A binder at this site has to cover exposed hydrophobic side chains while satisfying the carboxylates and open backbone groups that lie among them. The target is the probable tail fiber assembly protein of Acyrthosiphon pisum secondary endosymbiont phage 1, and the binder is a 116-residue nanobody.

Target: MDCNRMVIMNSVNEETYYFGQRKLAWFAGSMKKDYIEAGSWDDKAKAVPYSVYREFALNPAPIGKTLGISEKGDPIWVDIPPKTKHQLITEAEDKKSGLMQGAREVISPLQDAIDLEMATQEETQKLTAWKRYRVLLNRLDTSNAPDIDWPKKPE

Starting nanobody: QLQLVESGGGLVQAGGSMRLSCAASGTISNYFIGWHRQAPGKQRELVAKIFKERMFYDDSVKGRFTISRDNTKNTVYLQMNSLKVEDTAVYYCAAQPFISPHGFYWGQGTQVTVSS

Structure prediction before any mutation:
Amino acid sequence: MDCNRMVIMNSVNEETYYFGQRKLAWFAGSMKKDYIEAGSWDDKAKAVPYSVYREFALNPAPIGKTLGISEKGDPIWVDIPPKTKHQLITEAEDKKSGLMQGAREVISPLQDAIDLEMATQEETQKLTAWKRYRVLLNRLDTSNAPDIDWPKKPE
Amino acid sequence: QLQLVESGGGLVQAGGSMRLSCAASGTISNYFIGWHRQAPGKQRELVAKIFKERMFYDDSVKGRFTISRDNTKNTVYLQMNSLKVEDTAVYYCAAQPFISPHGFYWGQGTQVTVSS
Repeated sequence: MDCNRMVIMNSVNEETYYFGQRKLAWFAGSMKKDYIEAGSWDDKAKAVPYSVYREFALNPAPIGKTLGISEKGDPIWVDIPPKTKHQLITEAEDKKSGLMQGAREVISPLQDAIDLEMATQEETQKLTAWKRYRVLLNRLDTSNAPDIDWPKKPE
Repeated sequence: QLQLVESGGGLVQAGGSMRLSCAASGTISNYFIGWHRQAPGKQRELVAKIFKERMFYDDSVKGRFTISRDNTKNTVYLQMNSLKVEDTAVYYCAAQPFISPHGFYWGQGTQVTVSS
């Protein structure tokens, strides 16, 4: 019998986990070599209990909180700072861009049906509603974020 | 950002089997990929993870669950056998990039319910 053919089932439960204080990074110790090869390992990383890794790396932050570092180098939840005007404008621009892309995806096949004279009455009505929506989106001025009057998405 | 979509969940009798799939929007070879679960009233916990030929399992699922991947389909699987009522949870797929391990990209989850 060849003992070297035994299947080894590695345990999550016996692994050491690490918190990288310099970059707010998370490391599973079983992957240390792989992080080093990728250049992302923090040689000052602090070992943490699994319960700490689970809370801070594997679960969402509480409402209004984000990941921070205590004076002792431990992970903690801290209040999210208020957003700047620039951040608010950027978020509004991202939202507008996403909505424009979504509208294009709906409009494109409907326009094809119209172009090929295959459109149903329902498709024609839907196309008109979505084109109107896209026109209103395109005209939005995001510089007054967060005070923006987003047009209502058609059904 | 890498997008992950879980599928395959549902209702199953205790002792039964189920296979979950996690389809990624891009190449998964640059990520540590794992399955996590969150039972009602509990925190999300790691169930299994895979990188290359290395597979890791929580003690409660060893010998019952098998994680695998297909890099050509950018998909990771969780084969769950001998299911117990205690396995009831929302199952999440998660990916951590090697070169920027600040957090995980998460799927939206798939419900697994094991009835007695």

All structures and binding effects here are model predictions, and experiments might show otherwise. Numbering is sequential along each chain, with no antibody scheme, and residues belong to the binder unless assigned to the target. Each mutant is made from the template, the best design so far.

We begin with Y to F at position 57 and Q to V at position 96. Y57, in CDR2, rests on target M9 and pairs its backbone with target N10 and V12. Q96, in CDR3, hydrogen-bonds to the target's Y35 and W26 backbone. In predicted binding, these changes make the binder inferior to the template. F57 keeps the tyrosine's contacts while V96 has no lasting partner, so position 96 is the likelier cause, though neither change is isolated.

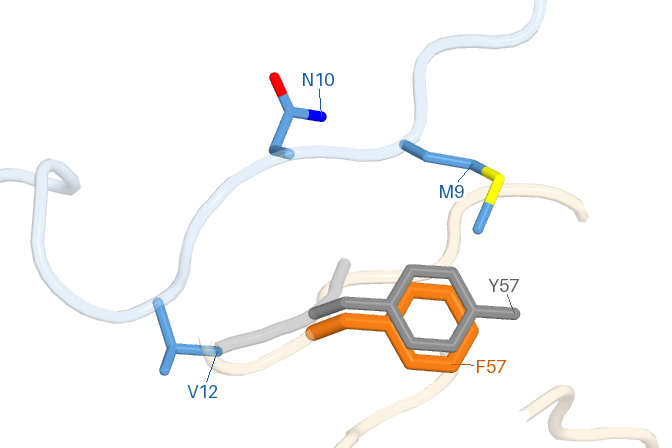
Y to F at position 57, with the old side chain gray, the new one orange, and target M9, N10 and V12 blue. The close-ups each come from a single predicted structure, whose polar contacts are dashed; the discussion ignores those that don't recur across predictions.

The next mutant has K to Y at position 49, F to R at position 51 and P to I at position 101. In CDR2, K49 forms a salt bridge with target E15, and F51 lies against target M31 and D34. In CDR3, P101 nestles against target F27, Y35 and S40, pairing its backbone with target W26. The modelled advantage goes to the template, by a wide margin. Y49 and R51 both engage target E15, but I101 loses the proline's contacts, suggesting an unseated CDR3.

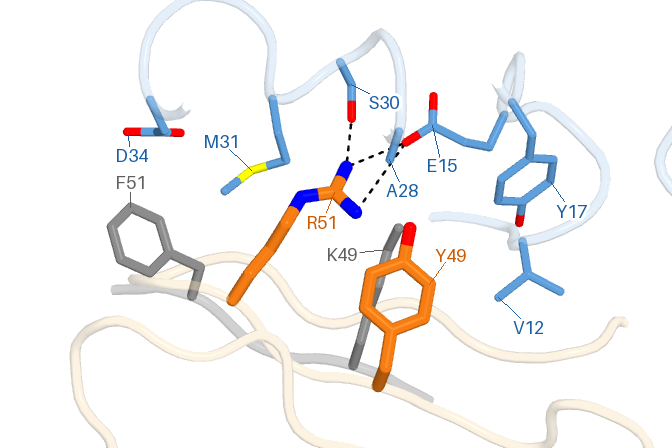
K to Y at position 49 and F to R at position 51, near target V12, E15, S30, M31 and D34.

Now take F to H at position 51, beside target M31 and D34, and Q to T at position 96, the partner of target W26 and Y35. With these in place, predicted binding is about the same as the template's. H51 stays on target M31 and hydrogen-bonds to target D34, which also gains a salt bridge from K52. T96 makes no steady contact, so the glutamine's bonds are either dispensable or compensated here.

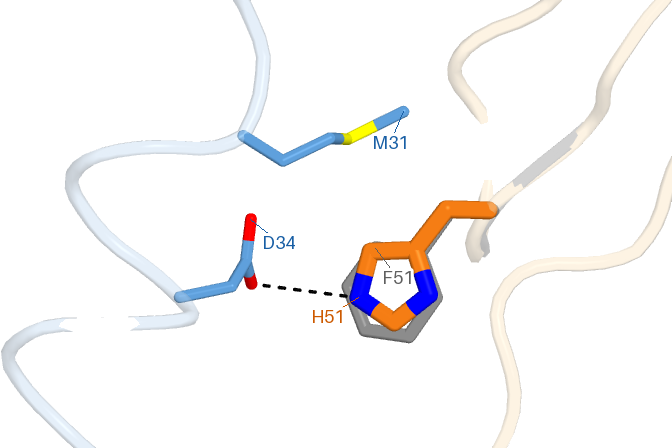
F to H at position 51, with target M31 and D34.

Another mutant combines M to T at position 55 with I to L at position 99. M55, in CDR2, bonds through its backbone to target N10, and I99, in CDR3, grazes target A38 and S40. The pair neither helps nor hurts computed binding. T55 keeps the backbone bond and L99 settles on target A38, while gains and losses elsewhere may cancel.

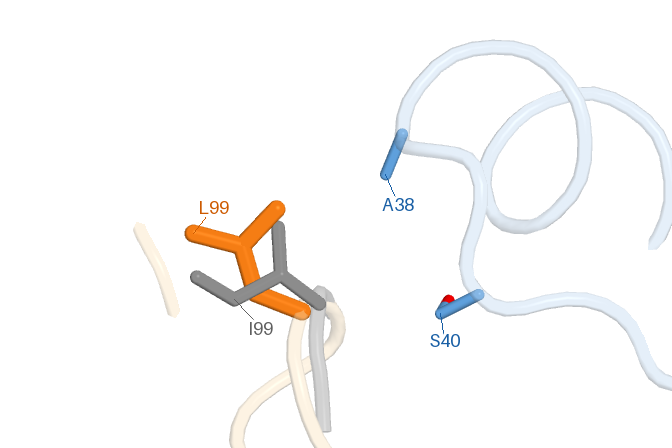
I to L at position 99, with target A38 and S40.

M to T at position 55 returns, with F to Q at position 56 and H to E at position 102. F56, in CDR2, covers target N10, S30 and M31, while H102, in CDR3, leans on target K23 and bonds to its backbone. The predicted outcome is a slightly more stable complex, and this mutant becomes the template. Q56 hydrogen-bonds to target E15, E102 stays against target K23, and K52 bridges to target D34, although T55 loses its bond. An amide may suit this polar patch, but the credit cannot be divided.

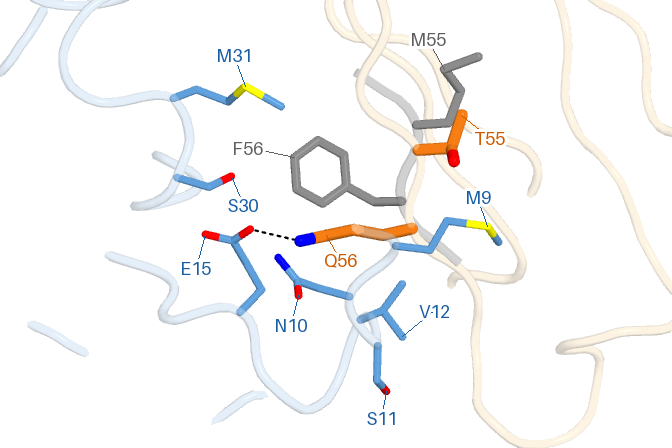
F to Q at position 56 and M to T at position 55, near target M9, N10, E15, S30 and M31.

Next come F to N at position 51, where the ring touches target M31 and D34, and I to G at position 99, on the fringe of target A38 and S40. Against the template, this mutant likely wins on predicted binding, and both changes are carried forward. N51 still touches target M31 and hydrogen-bonds to target D34, K49 reaches target S30 and M31, and G99 remains peripheral. A small amide plausibly suits the carboxylate, but H51 also makes that bond in a mutant that ties, so side-chain size or the glycine's flexibility may contribute.

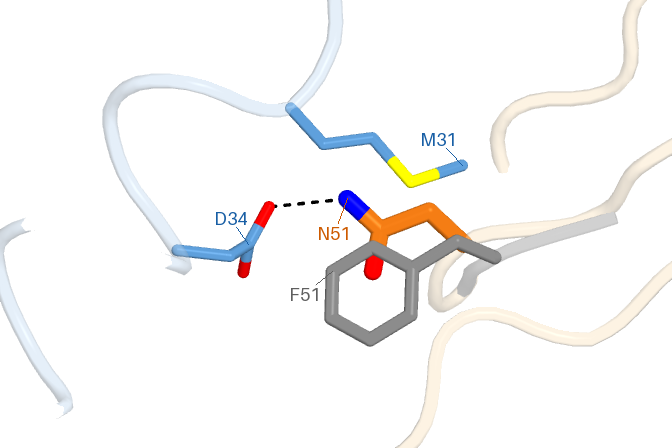
F to N at position 51, with target M31 and D34.

The following mutant has F to I at position 32, Y to I at position 57 and G to Y at position 99. F32, in CDR1, touches target M31, Y57 pairs with the backbone of target V12, and G99 skims target A38 and S40. In modelled binding, the result is on par with the template. Each replacement keeps those contacts, which suggests that none of these positions demands a particular shape.

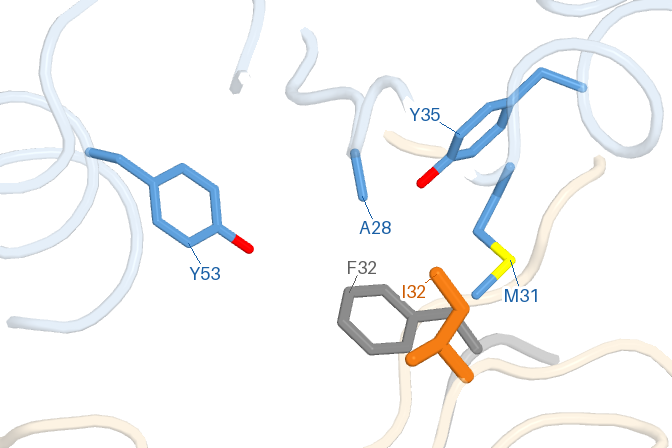
F to I at position 32, with target A28, M31, Y35 and Y53.

Within CDR1, consider N to G at position 30 and F to L at position 32. N30 has no stable partner on the target, and F32 sits on target M31. The predicted advantage goes narrowly to the mutant, which becomes the template. L32 keeps the methionine contact, G30 gains none, and E102 now also touches target A25. The contacts do not clearly explain the gain.

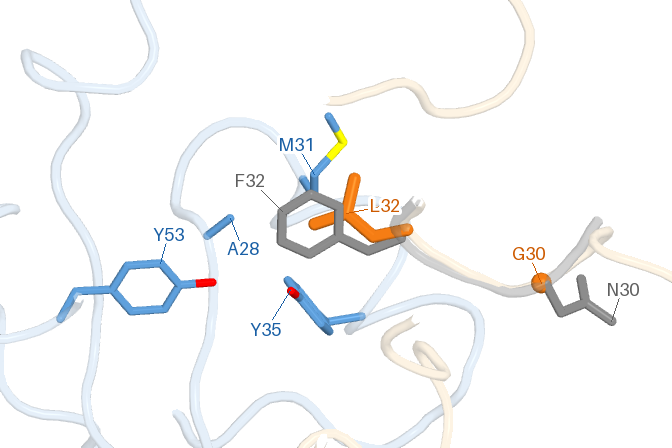
F to L at position 32 and N to G at position 30, with target A28, M31, Y35 and Y53.

In CDR3, Q to T at position 96 is now paired with F to V at position 104. Q96 bonds to target W26 and Y35, and F104 lies on A57 and L58 of a target helix. With these changes, binding is predicted to be far weaker than the template's. The binder can no longer be placed reliably, so new contacts cannot be read. Since T96 is tolerated in an earlier background, I suspect that valine is too short to replace the ring at position 104.

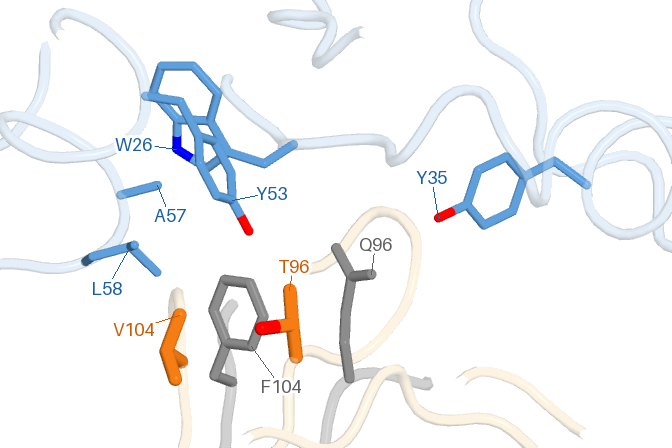
Q to T at position 96 and F to V at position 104, with target W26, Y35, Y53, A57 and L58.

Back in CDR2, we have Q to S at position 56 and Y to N at position 57. In this template Q56 bonds to the target's S30 and N10 backbone, and Y57 pairs with target V12. These changes neither improve nor impair computed binding. S56 touches target M9 instead, and N57 preserves the backbone pairing, which apparently needs no aromatic ring.

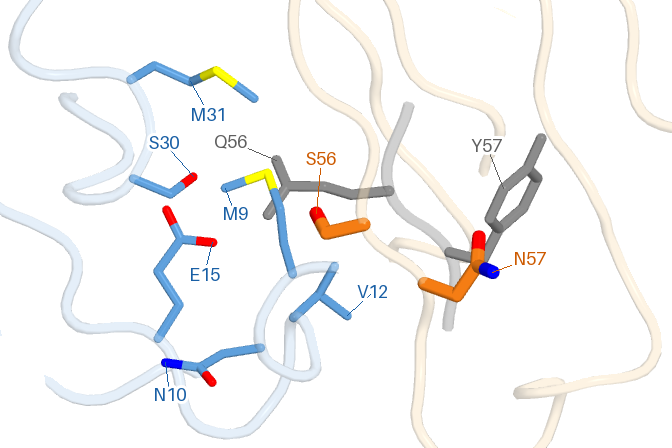
Q to S at position 56 and Y to N at position 57, near target M9, N10, V12 and S30.

The same residues, facing target N10, S30 and V12, next receive Q to Y at position 56 and Y to F at position 57. The modelled stability of the complex is unchanged. Y56 spreads over target N10, S30 and M31, while F57 touches target M9 and pairs with the backbone of target N10 and V12. Packing seems able to stand in for the glutamine's hydrogen bonds.

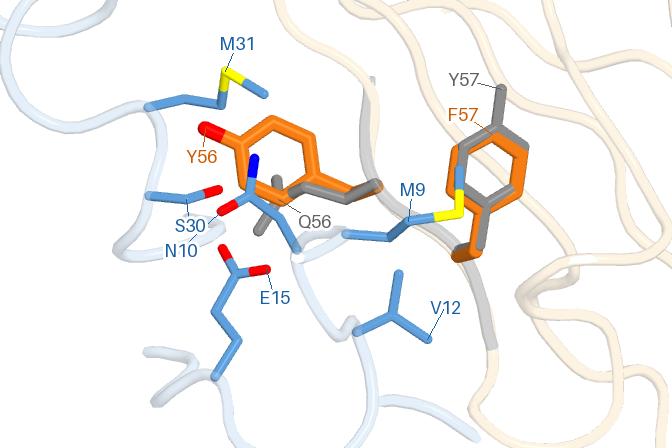
Q to Y at position 56 and Y to F at position 57, near target M9, N10, V12, S30 and M31.

Then come R to V at position 54 and F to I at position 98. The binder's R54, in CDR2, bonds to the backbone of target S30. F98, in CDR3, covers target M31, D34 and Y35, and its backbone bonds to target S40. Against the template, the prediction is a likely tie. V54 falls out of contact, but I98 keeps all the ring's partners except target M31, so an aliphatic group appears sufficient.

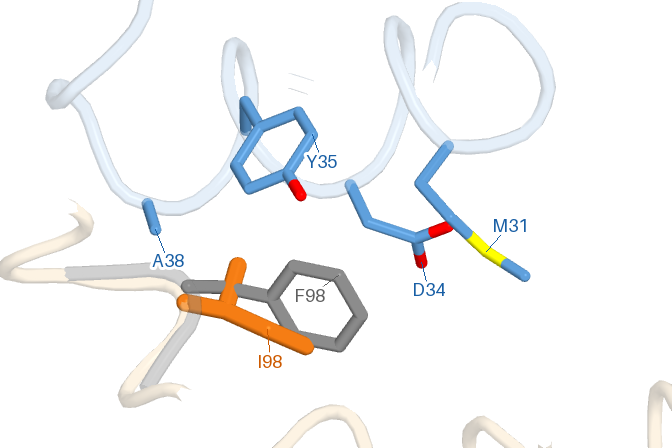
F to I at position 98, with target M31, D34, Y35 and A38.

Another mutant carries Q to V at position 96, F to H at position 98 and P to H at position 101. All the original residues touch target Y35, and Q96 and P101 also bond to the backbone of target W26. In expected binding, this binder is far inferior to the template. No dependable bound arrangement emerges. Disturbing the whole cluster around that tyrosine is a plausible cause, though no single change can be blamed.

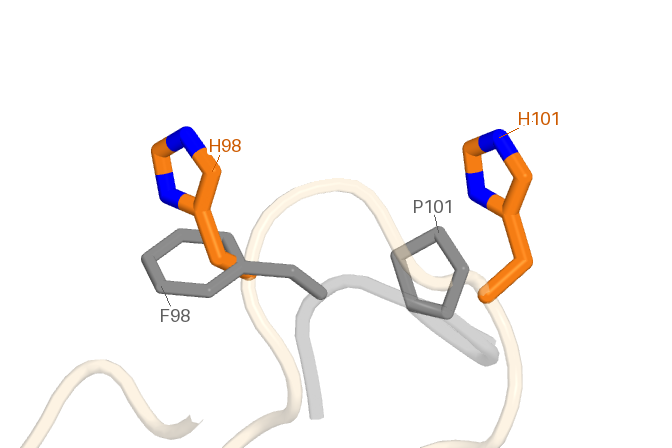
P to H at position 101 and F to H at position 98, with the old binder laid onto the new pose.

Now consider R to Y at position 54, which bonds to the backbone of target S30, and G to F at position 99, which brushes target A38 and S40. The computed comparison with the template is a tie. Y54 lies against target V7, S30 and M31, while F99 hardly engages. The added packing may be offset by lost bonds from K52 to target D34 and from D58 to target N13.

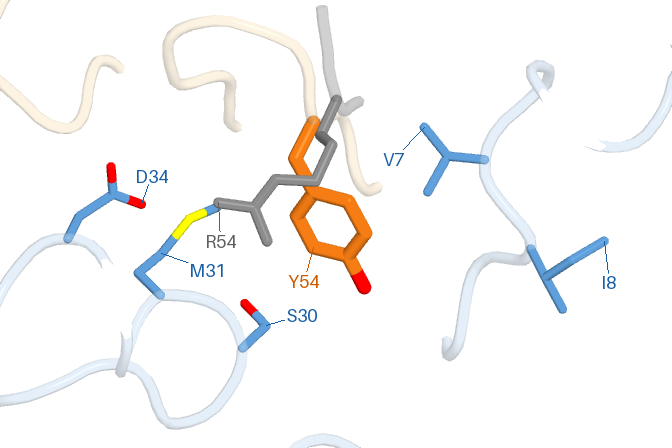
R to Y at position 54, with target V7, I8, S30, M31 and D34.

The next combination is Q to D at position 56, P to I at position 101 and E to Q at position 102. Q56 bonds to target N10 and S30, P101 sits among target A25, W26, F27, Y35 and S40, and E102 touches target K23 and A25. With these in place, predicted binding is weaker than the template's. D56 lies close to the like charge of target E15, I101 shifts to target K23 and A25 without the backbone pairing, and Q102 disengages. Both repulsion and a displaced CDR3 could contribute.

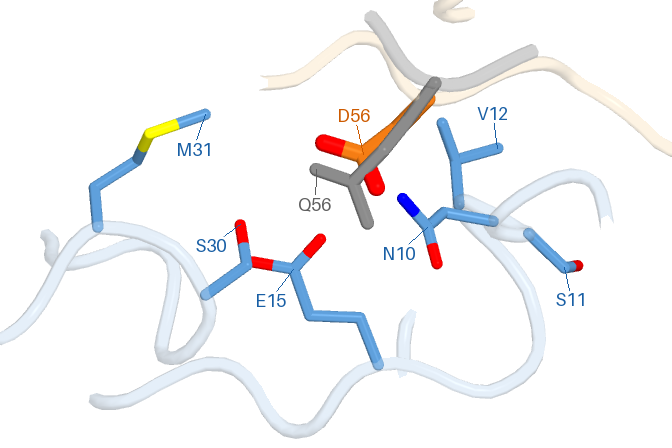
Q to D at position 56, near target N10, E15, S30 and M31.

F to I at position 98 also appears with G to S at position 99. F98 covers target M31, D34 and Y35, while G99 only skirts target A38 and S40. The pair neither helps nor hurts predicted binding. I98 retains the ring's contacts and the backbone bond to target S40, and S99 stays marginal, again suggesting that position 98 can do without aromaticity.

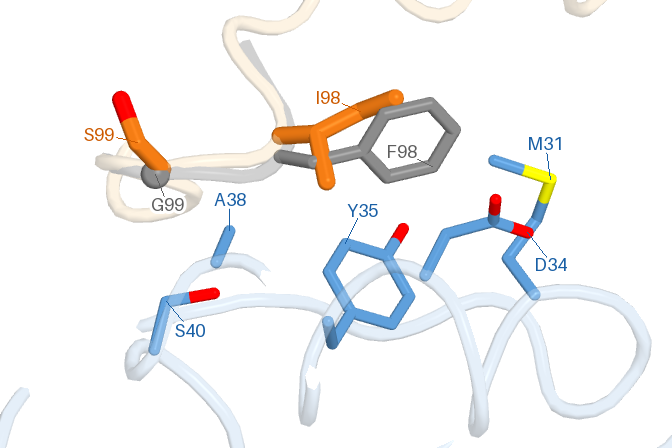
F to I at position 98 and G to S at position 99, with target M31, D34, Y35, A38 and S40.

The best design overall is therefore the template carrying G30, L32, N51, T55, Q56, G99 and E102. It is predicted to bind far better than the starting nanobody, with a confidently modelled interface.

Final nanobody: QLQLVESGGGLVQAGGSMRLSCAASGTISGYLIGWHRQAPGKQRELVAKINKERTQYDDSVKGRFTISRDNTKNTVYLQMNSLKVEDTAVYYCAAQPFGSPEGFYWGQGTQVTVSS

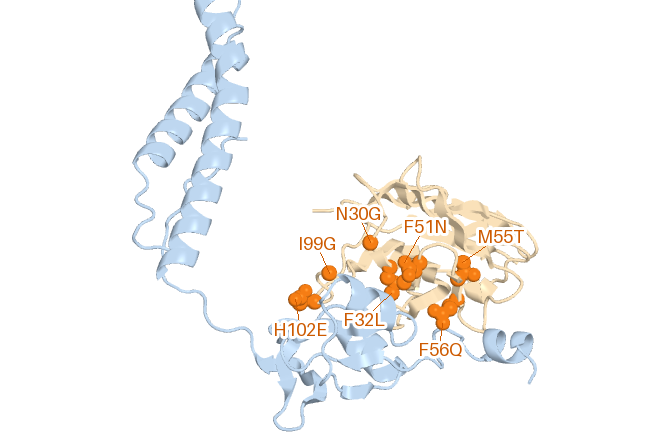
The whole final complex, with the target pale blue, the binder pale orange and the side chains that differ from the start as orange spheres.

The predictions chiefly favor a CDR3 seated on the target's hydrophobic surface. That means proline at 101, against target F27 and Y35 and paired with the backbone of target W26, a large hydrophobe at 104 on target A57 and L58, and phenylalanine or isoleucine at 98. Glutamine at 96 supplies hydrogen bonds, though one mutant manages without them. Every mutant that replaces P101 or F104 fares worse, but always alongside other changes, so their importance remains an inference.

Around target M31, D34 and E15, the favored design places leucine at 32, a small neutral hydrogen-bonding residue at 51, and lysines at 49 and 52 to meet the acids. Position 57 appears to work through its backbone, and positions 54, 56 and 99 accept varied side chains. Framework residues H36, Q43, R44, L46 and W106 contact the target between its Y50 and N59, but their preferences are untested. The predictions argue against shrinking F104, replacing P101, remodelling the cluster around target Y35 all at once, or putting an acid at 56 beside target E15.